# Nanobody substitutions against a MarR-type protein

The surface this nanobody covers is formed by helices and adjoining loops of an HTH MarR-type domain-containing protein, and it mixes nonpolar and charged side chains. All structures and binding effects described here are computed, and none is measured.

Target sequence: MVCFGVYSASHAFTQAYRRVLAPWKLTYPQYLVIVALGEQEPRSVKELGEELFLDSGTLSPLIRRLEARGVVSRSRSPHDERVVEVALTDDGRALRSELSVVGAEIARCTGLTEEKARMLLDVVHDLNRVMRTTDEAIAS

Starting nanobody: QVQLVESGGALVQPGGSLRLSCAASGFTVSDYPMRWYRQAPGKEREWVAGMPLNEKFISYEDSVKGRFTISRDDARNTVYLQMNSLKPEDTAVYYCNVELEGSYWGQGTQVTVSS

The predicted pose of the binder on its target:
């Protein structure tokens, strides 16, 4: 029952992140956007969507809410006005730094050892790579 | 052993104020984000306020913003919730919460806002 196991585990992680992220009033997707921008900014909405596996219909409202909180800013690309770029504000970078504790809290909540987390990540990366190749072949 | 004990709940008239306390033992409150939740009869438990590590990022549920204030006393290892301008819809059992190797909750303290 691998598919149900993955579905069930995903729901459990979402619930754990909901509890852990509550002090910052952040959803898991909002947290992922902040983390991704902390790795590299600015990023186009398209680039964020590709990394996070979210379409623009899901991502744009999420980014608007983060902008309203002063966490991110949006601007049009100087090279193409049709492209919206997203960057952390100074408050957003301070928030990203504070969120560094989230990983430790999730590890404690899940009970995953470093070894088990590595094994799980390897399997999940392989699954995503295969499924992404299949989706691209269908779309082309 | 991790333990959270809430106190300060009472019957109060609309417009009144209460201060709730969450005394913690088994961990240091300044090292972990702390949370207040509430649960009204027949409803799901809802998040009310968060005390993260940096006080700059303290946050509140929209319906309590401006009326409730979360604070922390490191010397007493205690988190507070100051509740002002109380309304009947604030009637609930209030819980504090910390996430460590599991989710830890206090026993709750009853707040009743009624004329």
């Amino acid at each position: 029952m691998v598919c149900f196991g993955v579905y069930s585990a995903s729901h459990a992680f979402t619930q754990a992140y909901r509890r852990v992220l509550a002090p910052w009033k952040l959803t898991y997707p909002q947290y992922l956007v902040i983390v991704a921008l902390g790795e590299q900014e600015p990023r186009s909405v398209k680039e964020l969507g590709e990394e996070l596996f979210l379409d623009s219909g899901t991502l744009s409202p999420l980014i608007r809410r983060l902008e309203a909180r002063g966490v991110v800013s949006r601007s049009r690309s100087p090279h193409d006005e049709r492209v919206v770029e997203v960057a952390l504000t100074d408050d957003g970078r301070a928030l990203r730094s504070e969120l560094s504790v989230v990983g430790a809290e999730i590890a404690r909540c899940t009970g995953l050892t470093e070894e088990k987390a590595r094994m799980l990540l390897d399997v999940v990366h392989d699954l995503n790579r295969v499924m992404r190749t299949t989706d691209e072949a269908i779309a082309s | 052993q991790v333990q959270l004990v809430e106190s300060g709940g009472a019957l109060v008239q609309p417009g009144g104020s209460l201060r709730l306390s969450c005394a913690a033992s088994g961990f240091t409150v300044s090292d972990y984000p702390m949370r207040w939740y509430r649960q009204a009869p027949g409803k799901e438990r809802e998040w009310v306020a968060g005390m993260p590590l940096n006080e700059k990022f303290i946050s509140y549920e929209d319906s309590v913003k401006g009326r409730f204030t979360i604070s922390r006393d490191d010397a007493r290892n205690t988190v507070y919730l100051q509740m002002n301008s109380l309304k009947p819809e604030d009637t609930a059992v209030y819980y504090c919460n910390v996430e460590l190797e599991g989710s830890y909750w206090g026993q709750g303290t009853q707040v009743t806002v009624s004329s």

Numbering runs sequentially along each chain, and all substitutions are in the nanobody. The starting design, which the calculation cannot place reliably on the target, begins as the best design so far.

## Proline 52 to tyrosine, asparagine 54 to tyrosine

What happens when CDR2, the second binding loop, gains two aromatic rings?

Prediction: The calculation disfavors this variant. Tyrosine offers more surface for packing than proline or asparagine, but the binder's position stays uncertain, so no contact explains the result.

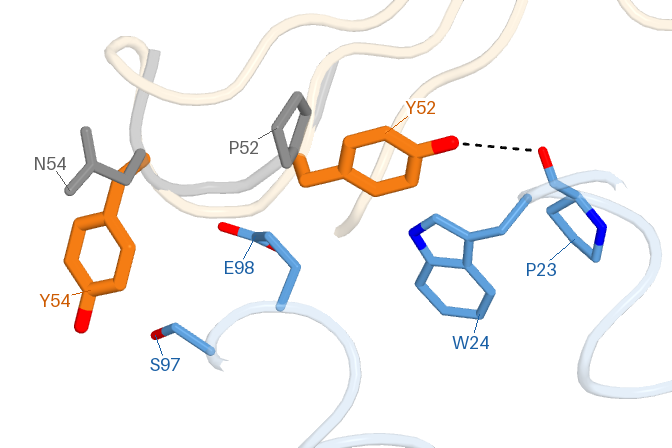
Tyrosines 52 and 54 near target Trp24 and Glu98, with the old binder overlaid on the new pose (old side chains gray, new orange, target blue). In every panel, a dashed line is a polar contact in that particular model; only those that persist from model to model count as bonds in the text.

## Leucine 53 to arginine, asparagine 54 to serine

How does a more polar, positively charged CDR2 fare?

Prediction: It is disfavored relative to the start. Arginine could in principle pair with an acidic target residue, but neither design settles into a trustworthy pose.

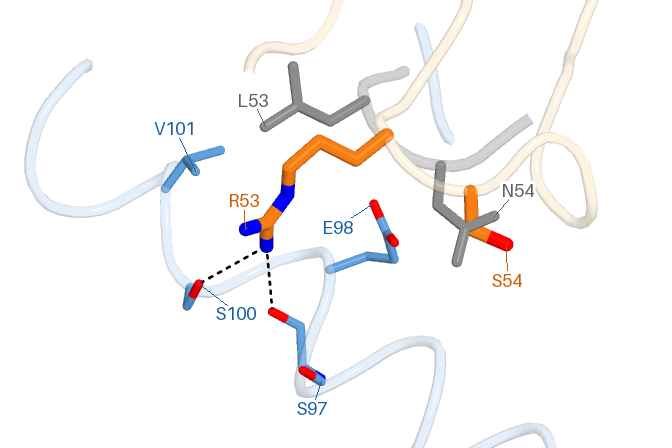
Arginine 53 and serine 54 with target Ser97, Glu98 and Val101.

## Proline 33 to asparagine, phenylalanine 57 to tyrosine

What comes of adding hydrogen-bonding groups to CDR1 and CDR2?

Prediction: This pair is disfavored by the calculation. Asparagine frees a backbone that proline restrains, and tyrosine adds a hydroxyl to the ring, but their partners on the target remain unresolved.

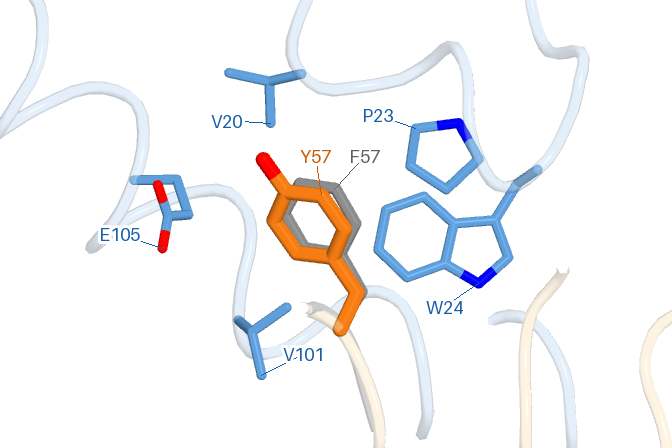
Phenylalanine 57 to tyrosine near target Pro23 and Trp24, with the old binder overlaid.

## Proline 52 to methionine, glutamate 101 to glutamine

What is the effect of a flexible side chain in CDR2 and a neutralized one in CDR3?

Prediction: The starting design is favored over this variant. Glutamine removes the charge while keeping glutamate's size, and methionine loosens the loop, yet no dependable interface emerges.

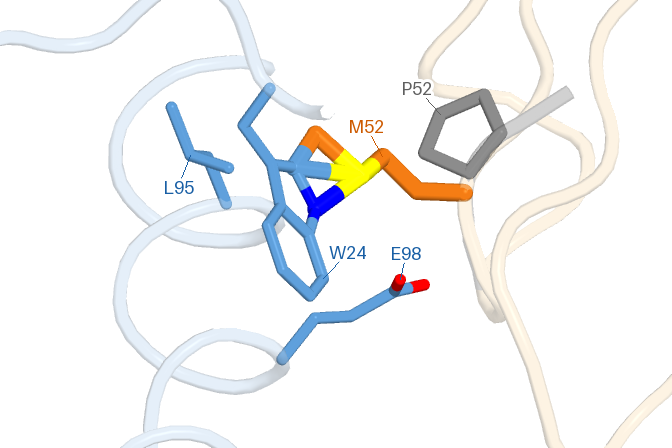
Proline 52 to methionine near target Trp24, Leu95 and Glu98, with the old binder overlaid.

## Proline 33 to isoleucine, methionine 51 to valine

How do branched nonpolar residues perform in CDR1 and CDR2?

Prediction: The calculation disfavors them. Both branch close to the backbone and could alter loop shape, but without a credible pose the cause is unknown.

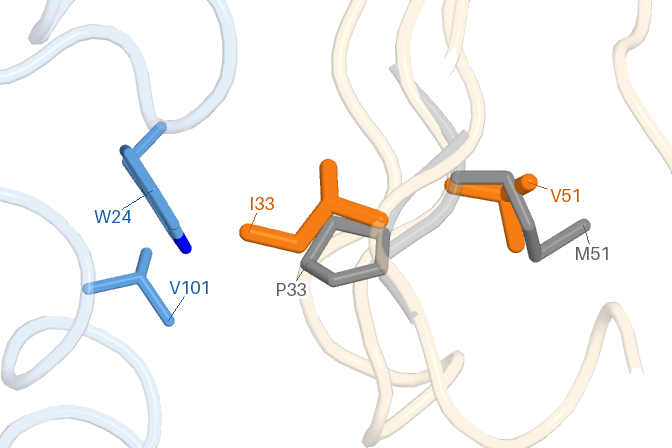
Isoleucine 33 and valine 51 with target Trp24 and Val101, with the old binder overlaid.

## Methionine 34 to leucine, phenylalanine 57 to isoleucine

What follows from exchanging nonpolar side chains in CDR1 and CDR2?

Prediction: The exchange is disfavored. Position 57 loses its flat aromatic face and position 34 its flexible, sulfur-containing chain, while the binder's placement remains in doubt.

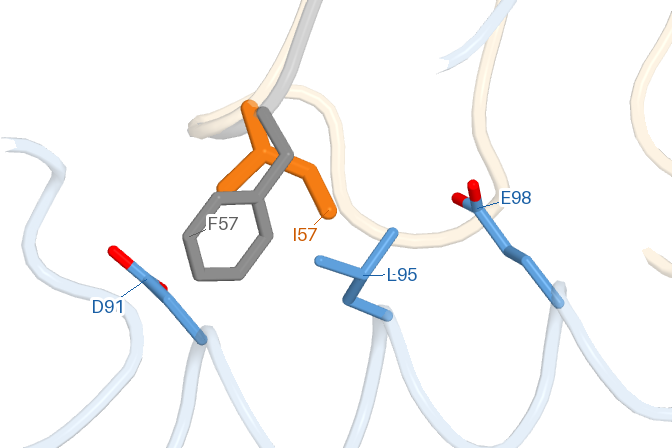
Phenylalanine 57 to isoleucine near target Asp91, Leu95 and Glu98, with the old binder overlaid.

## Leucine 53 to asparagine, glutamate 101 to glutamine

How do neutral amides in CDR2 and CDR3 compare with the start?

Prediction: They are disfavored by the calculation, and no reliable contacts show why. Both variants with Gln101 fall behind, though each carries another substitution that could be responsible.

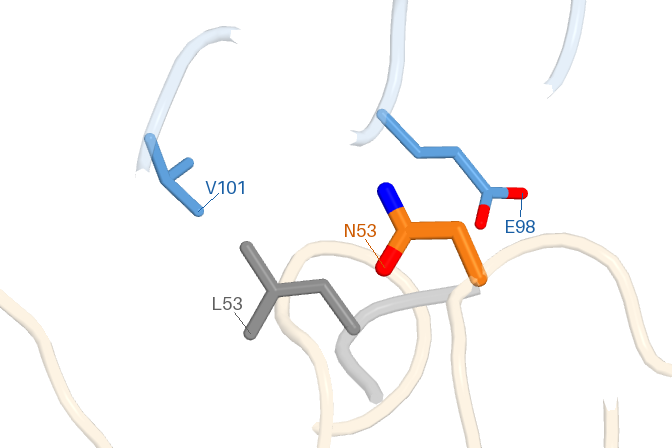
Leucine 53 to asparagine with target Glu98 and Val101.

## Leucine 100 to threonine, glutamate 101 to glycine

What do smaller residues do for CDR3?

Prediction: The calculation favors this variant, which becomes the best design so far, and both substitutions carry forward. A credible pose now appears, with the backbones of binder Thr100 and Gly101 hydrogen bonding to target Glu105.

Removing the binder's glutamate may relieve repulsion from this acidic residue. Glutamine also removes the charge, however, and its variants do not improve, so glycine's small size and flexibility, or the threonine beside it, may matter too.

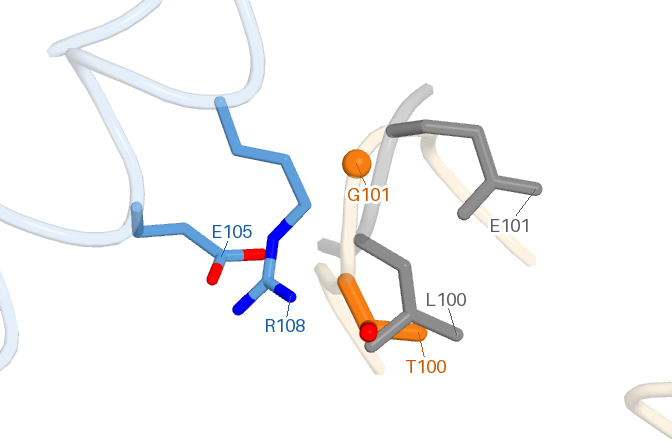
Threonine 100 and glycine 101 with target Glu105 and Arg108.

## Arginine 35 to tyrosine, leucine 53 to phenylalanine

How does the new design respond to aromatic rings in CDR1 and CDR2?

Prediction: The variant is strongly disfavored, and its pose is no longer reliable. In the best design so far, binder Arg35 hydrogen bonds to the backbone of target Arg19 and Val20 and rests against Pro23. Tyrosine probably cannot reproduce those bonds. Phenylalanine might also disturb the bond from binder Leu53's backbone to target Glu98.

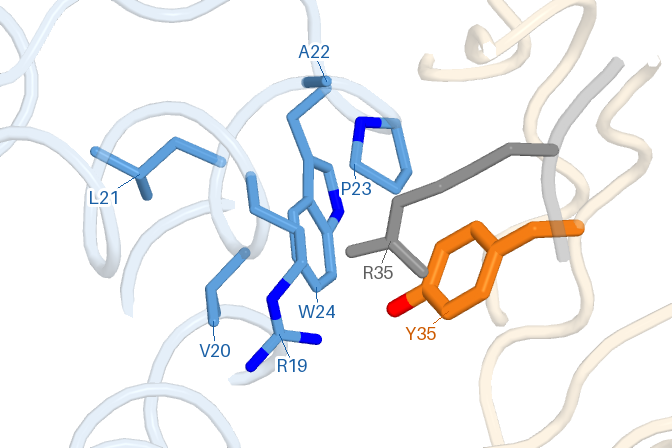
Arginine 35 to tyrosine with target Arg19, Val20 and Pro23.

## Glycine 101 to arginine, serine 103 to histidine

What happens with larger polar side chains in CDR3?

Prediction: By a wide margin, the calculation disfavors them. Binder Gly101 reaches target Glu105 through its backbone, and binder Ser103 only grazes target Arg19, whereas the variant has no clear placement. Arginine's charge would seem to suit Glu105, but its bulk may obstruct the backbone's approach.

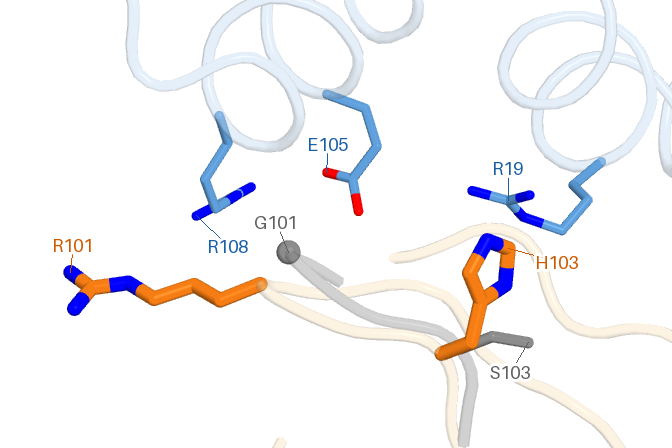
Arginine 101 and histidine 103, laid onto the earlier pose, with target Arg19, Glu105 and Arg108.

## Leucine 53 to glycine, serine 103 to tryptophan

What results from trimming CDR2 while enlarging CDR3?

Prediction: This combination is heavily disfavored, and the pose becomes uncertain. Glycine could still make binder Leu53's backbone bond to target Glu98, but it may leave the loop too mobile. Tryptophan may also be too large where serine just brushes target Arg19.

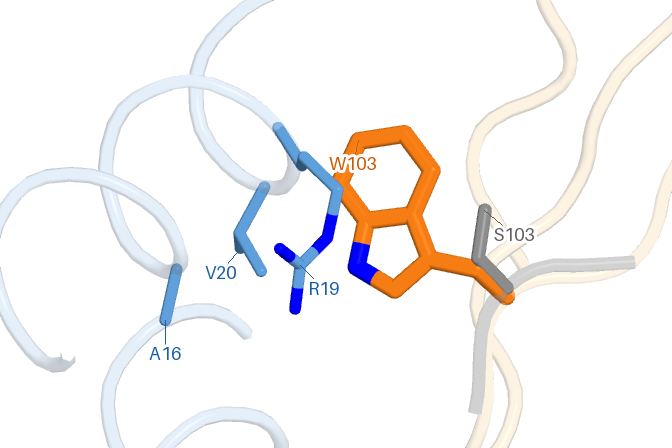
Serine 103 to tryptophan, laid onto the earlier pose, with target Ala16, Arg19 and Val20.

## Asparagine 54 to histidine, glutamate 99 to aspartate

How do these modest changes in CDR2 and CDR3 fare?

Prediction: The calculation strongly disfavors them and no longer places the binder with confidence. Binder Glu99 lies against target Arg19 and forms a salt bridge with it, which the shorter aspartate may be unable to reach. Histidine could also disturb the bond from binder Asn54's backbone to target Glu98.

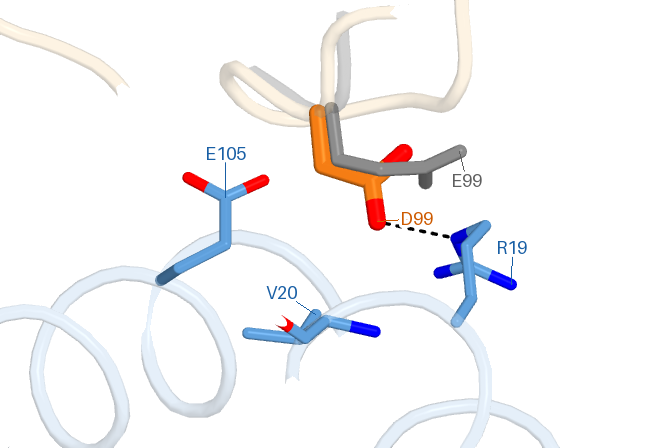
Glutamate 99 to aspartate with target Arg19, Val20 and Glu105.

## Tyrosine 32 to leucine, phenylalanine 57 to leucine

What if leucine replaces an aromatic residue in both CDR1 and CDR2?

Prediction: The best design so far is favored by a large margin, and the variant lacks a dependable pose. Binder Tyr32 only skims target Glu105 and Arg108, while binder Phe57 sits against target Ala94 and Leu95. Losing that broad ring is a plausible cause, though Tyr32 may also support its own loop.

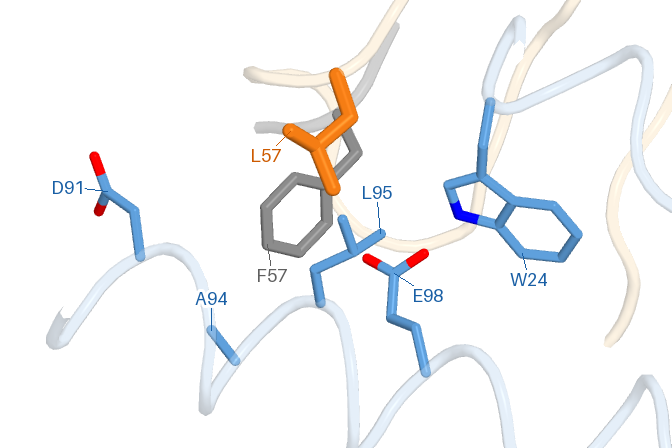
Phenylalanine 57 to leucine with target Trp24, Ala94 and Leu95.

## Lysine 56 to asparagine, glycine 101 to alanine

What is the effect of removing a CDR2 charge and adding a methyl group in CDR3?

Prediction: This variant is sharply disfavored by the calculation, and its placement is unresolved. Asparagine cannot make binder Lys56's salt bridge with target Asp91. Alanine may also restrict the backbone shape that brings binder Gly101 to target Glu105. Either could account for the decline.

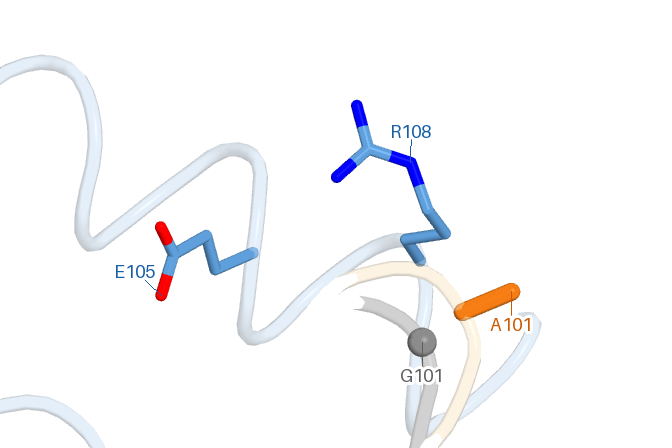
Glycine 101 to alanine with target Glu105 and Arg108.

## Glycine 50 to leucine, phenylalanine 57 to tryptophan

How does CDR2 fare with larger nonpolar side chains?

Prediction: The calculation strongly favors this variant, and both substitutions are kept. Where binder Gly50 hardly reaches target Pro23, leucine nestles against Pro23 and Trp24. Binder Phe57 lies on target Ala94 and Leu95, whereas tryptophan spans Val71, Asp91 and Leu95. Fuller burial of nonpolar surface probably helps, though neither substitution is tested alone.

The pose also shifts. Binder Arg35 trades its bonds to the backbone of target Arg19 and Val20 for a salt bridge with Glu105, and binder Glu99 gains one with target Arg108. Binder Trp47 moves onto target Pro23 as binder Pro33 leaves it.

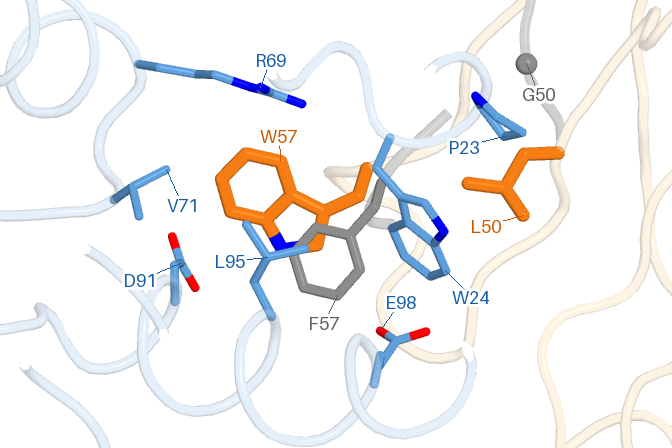
Leucine 50 and tryptophan 57 with target Pro23, Trp24, Val71, Asp91 and Leu95.

## The resulting design

This last variant is the best overall. It carries Leu50, Trp57, Thr100 and Gly101, has a confidently modelled interface, and is strongly favored over the start.

Final nanobody: QVQLVESGGALVQPGGSLRLSCAASGFTVSDYPMRWYRQAPGKEREWVALMPLNEKWISYEDSVKGRFTISRDDARNTVYLQMNSLKPEDTAVYYCNVETGGSYWGQGTQVTVSS

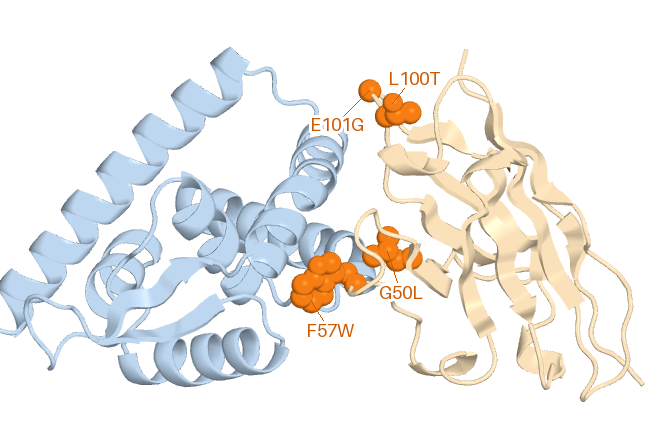
The whole complex, with the target pale blue, the binder pale orange and side chains that differ from the start as orange spheres.

## What this target wants from a binder

The predictions favor nonpolar cover for target Pro23 and Trp24, supplied by binder Pro33, Trp47, Leu50 and Pro52. They also favor a large aromatic side chain at binder position 57, against target Val71 and Leu95.

Around this core, the modelled charges are largely complementary. Binder Arg35, Lys56, Asp62 and Glu99 pair with target Glu105, Asp91, Lys25 and Arg108 respectively, although Glu99 also lies near the like-charged Glu105. The backbones of binder Leu53 and Asn54 bond to target Glu98, while binder Ser59 and Tyr60 form hydrogen bonds with target Pro23 and Lys25.

In CDR3, the predictions favor Thr100 with Gly101, the pair with which a credible pose first appears, although neither is among the final model's main contacts. They argue against enlarging positions 101 or 103, shortening Glu99, removing the charge at 35 or 56, losing the ring at 57, or replacing residues 53 and 54. Because every substitution comes with a partner, each of these cautions remains an inference.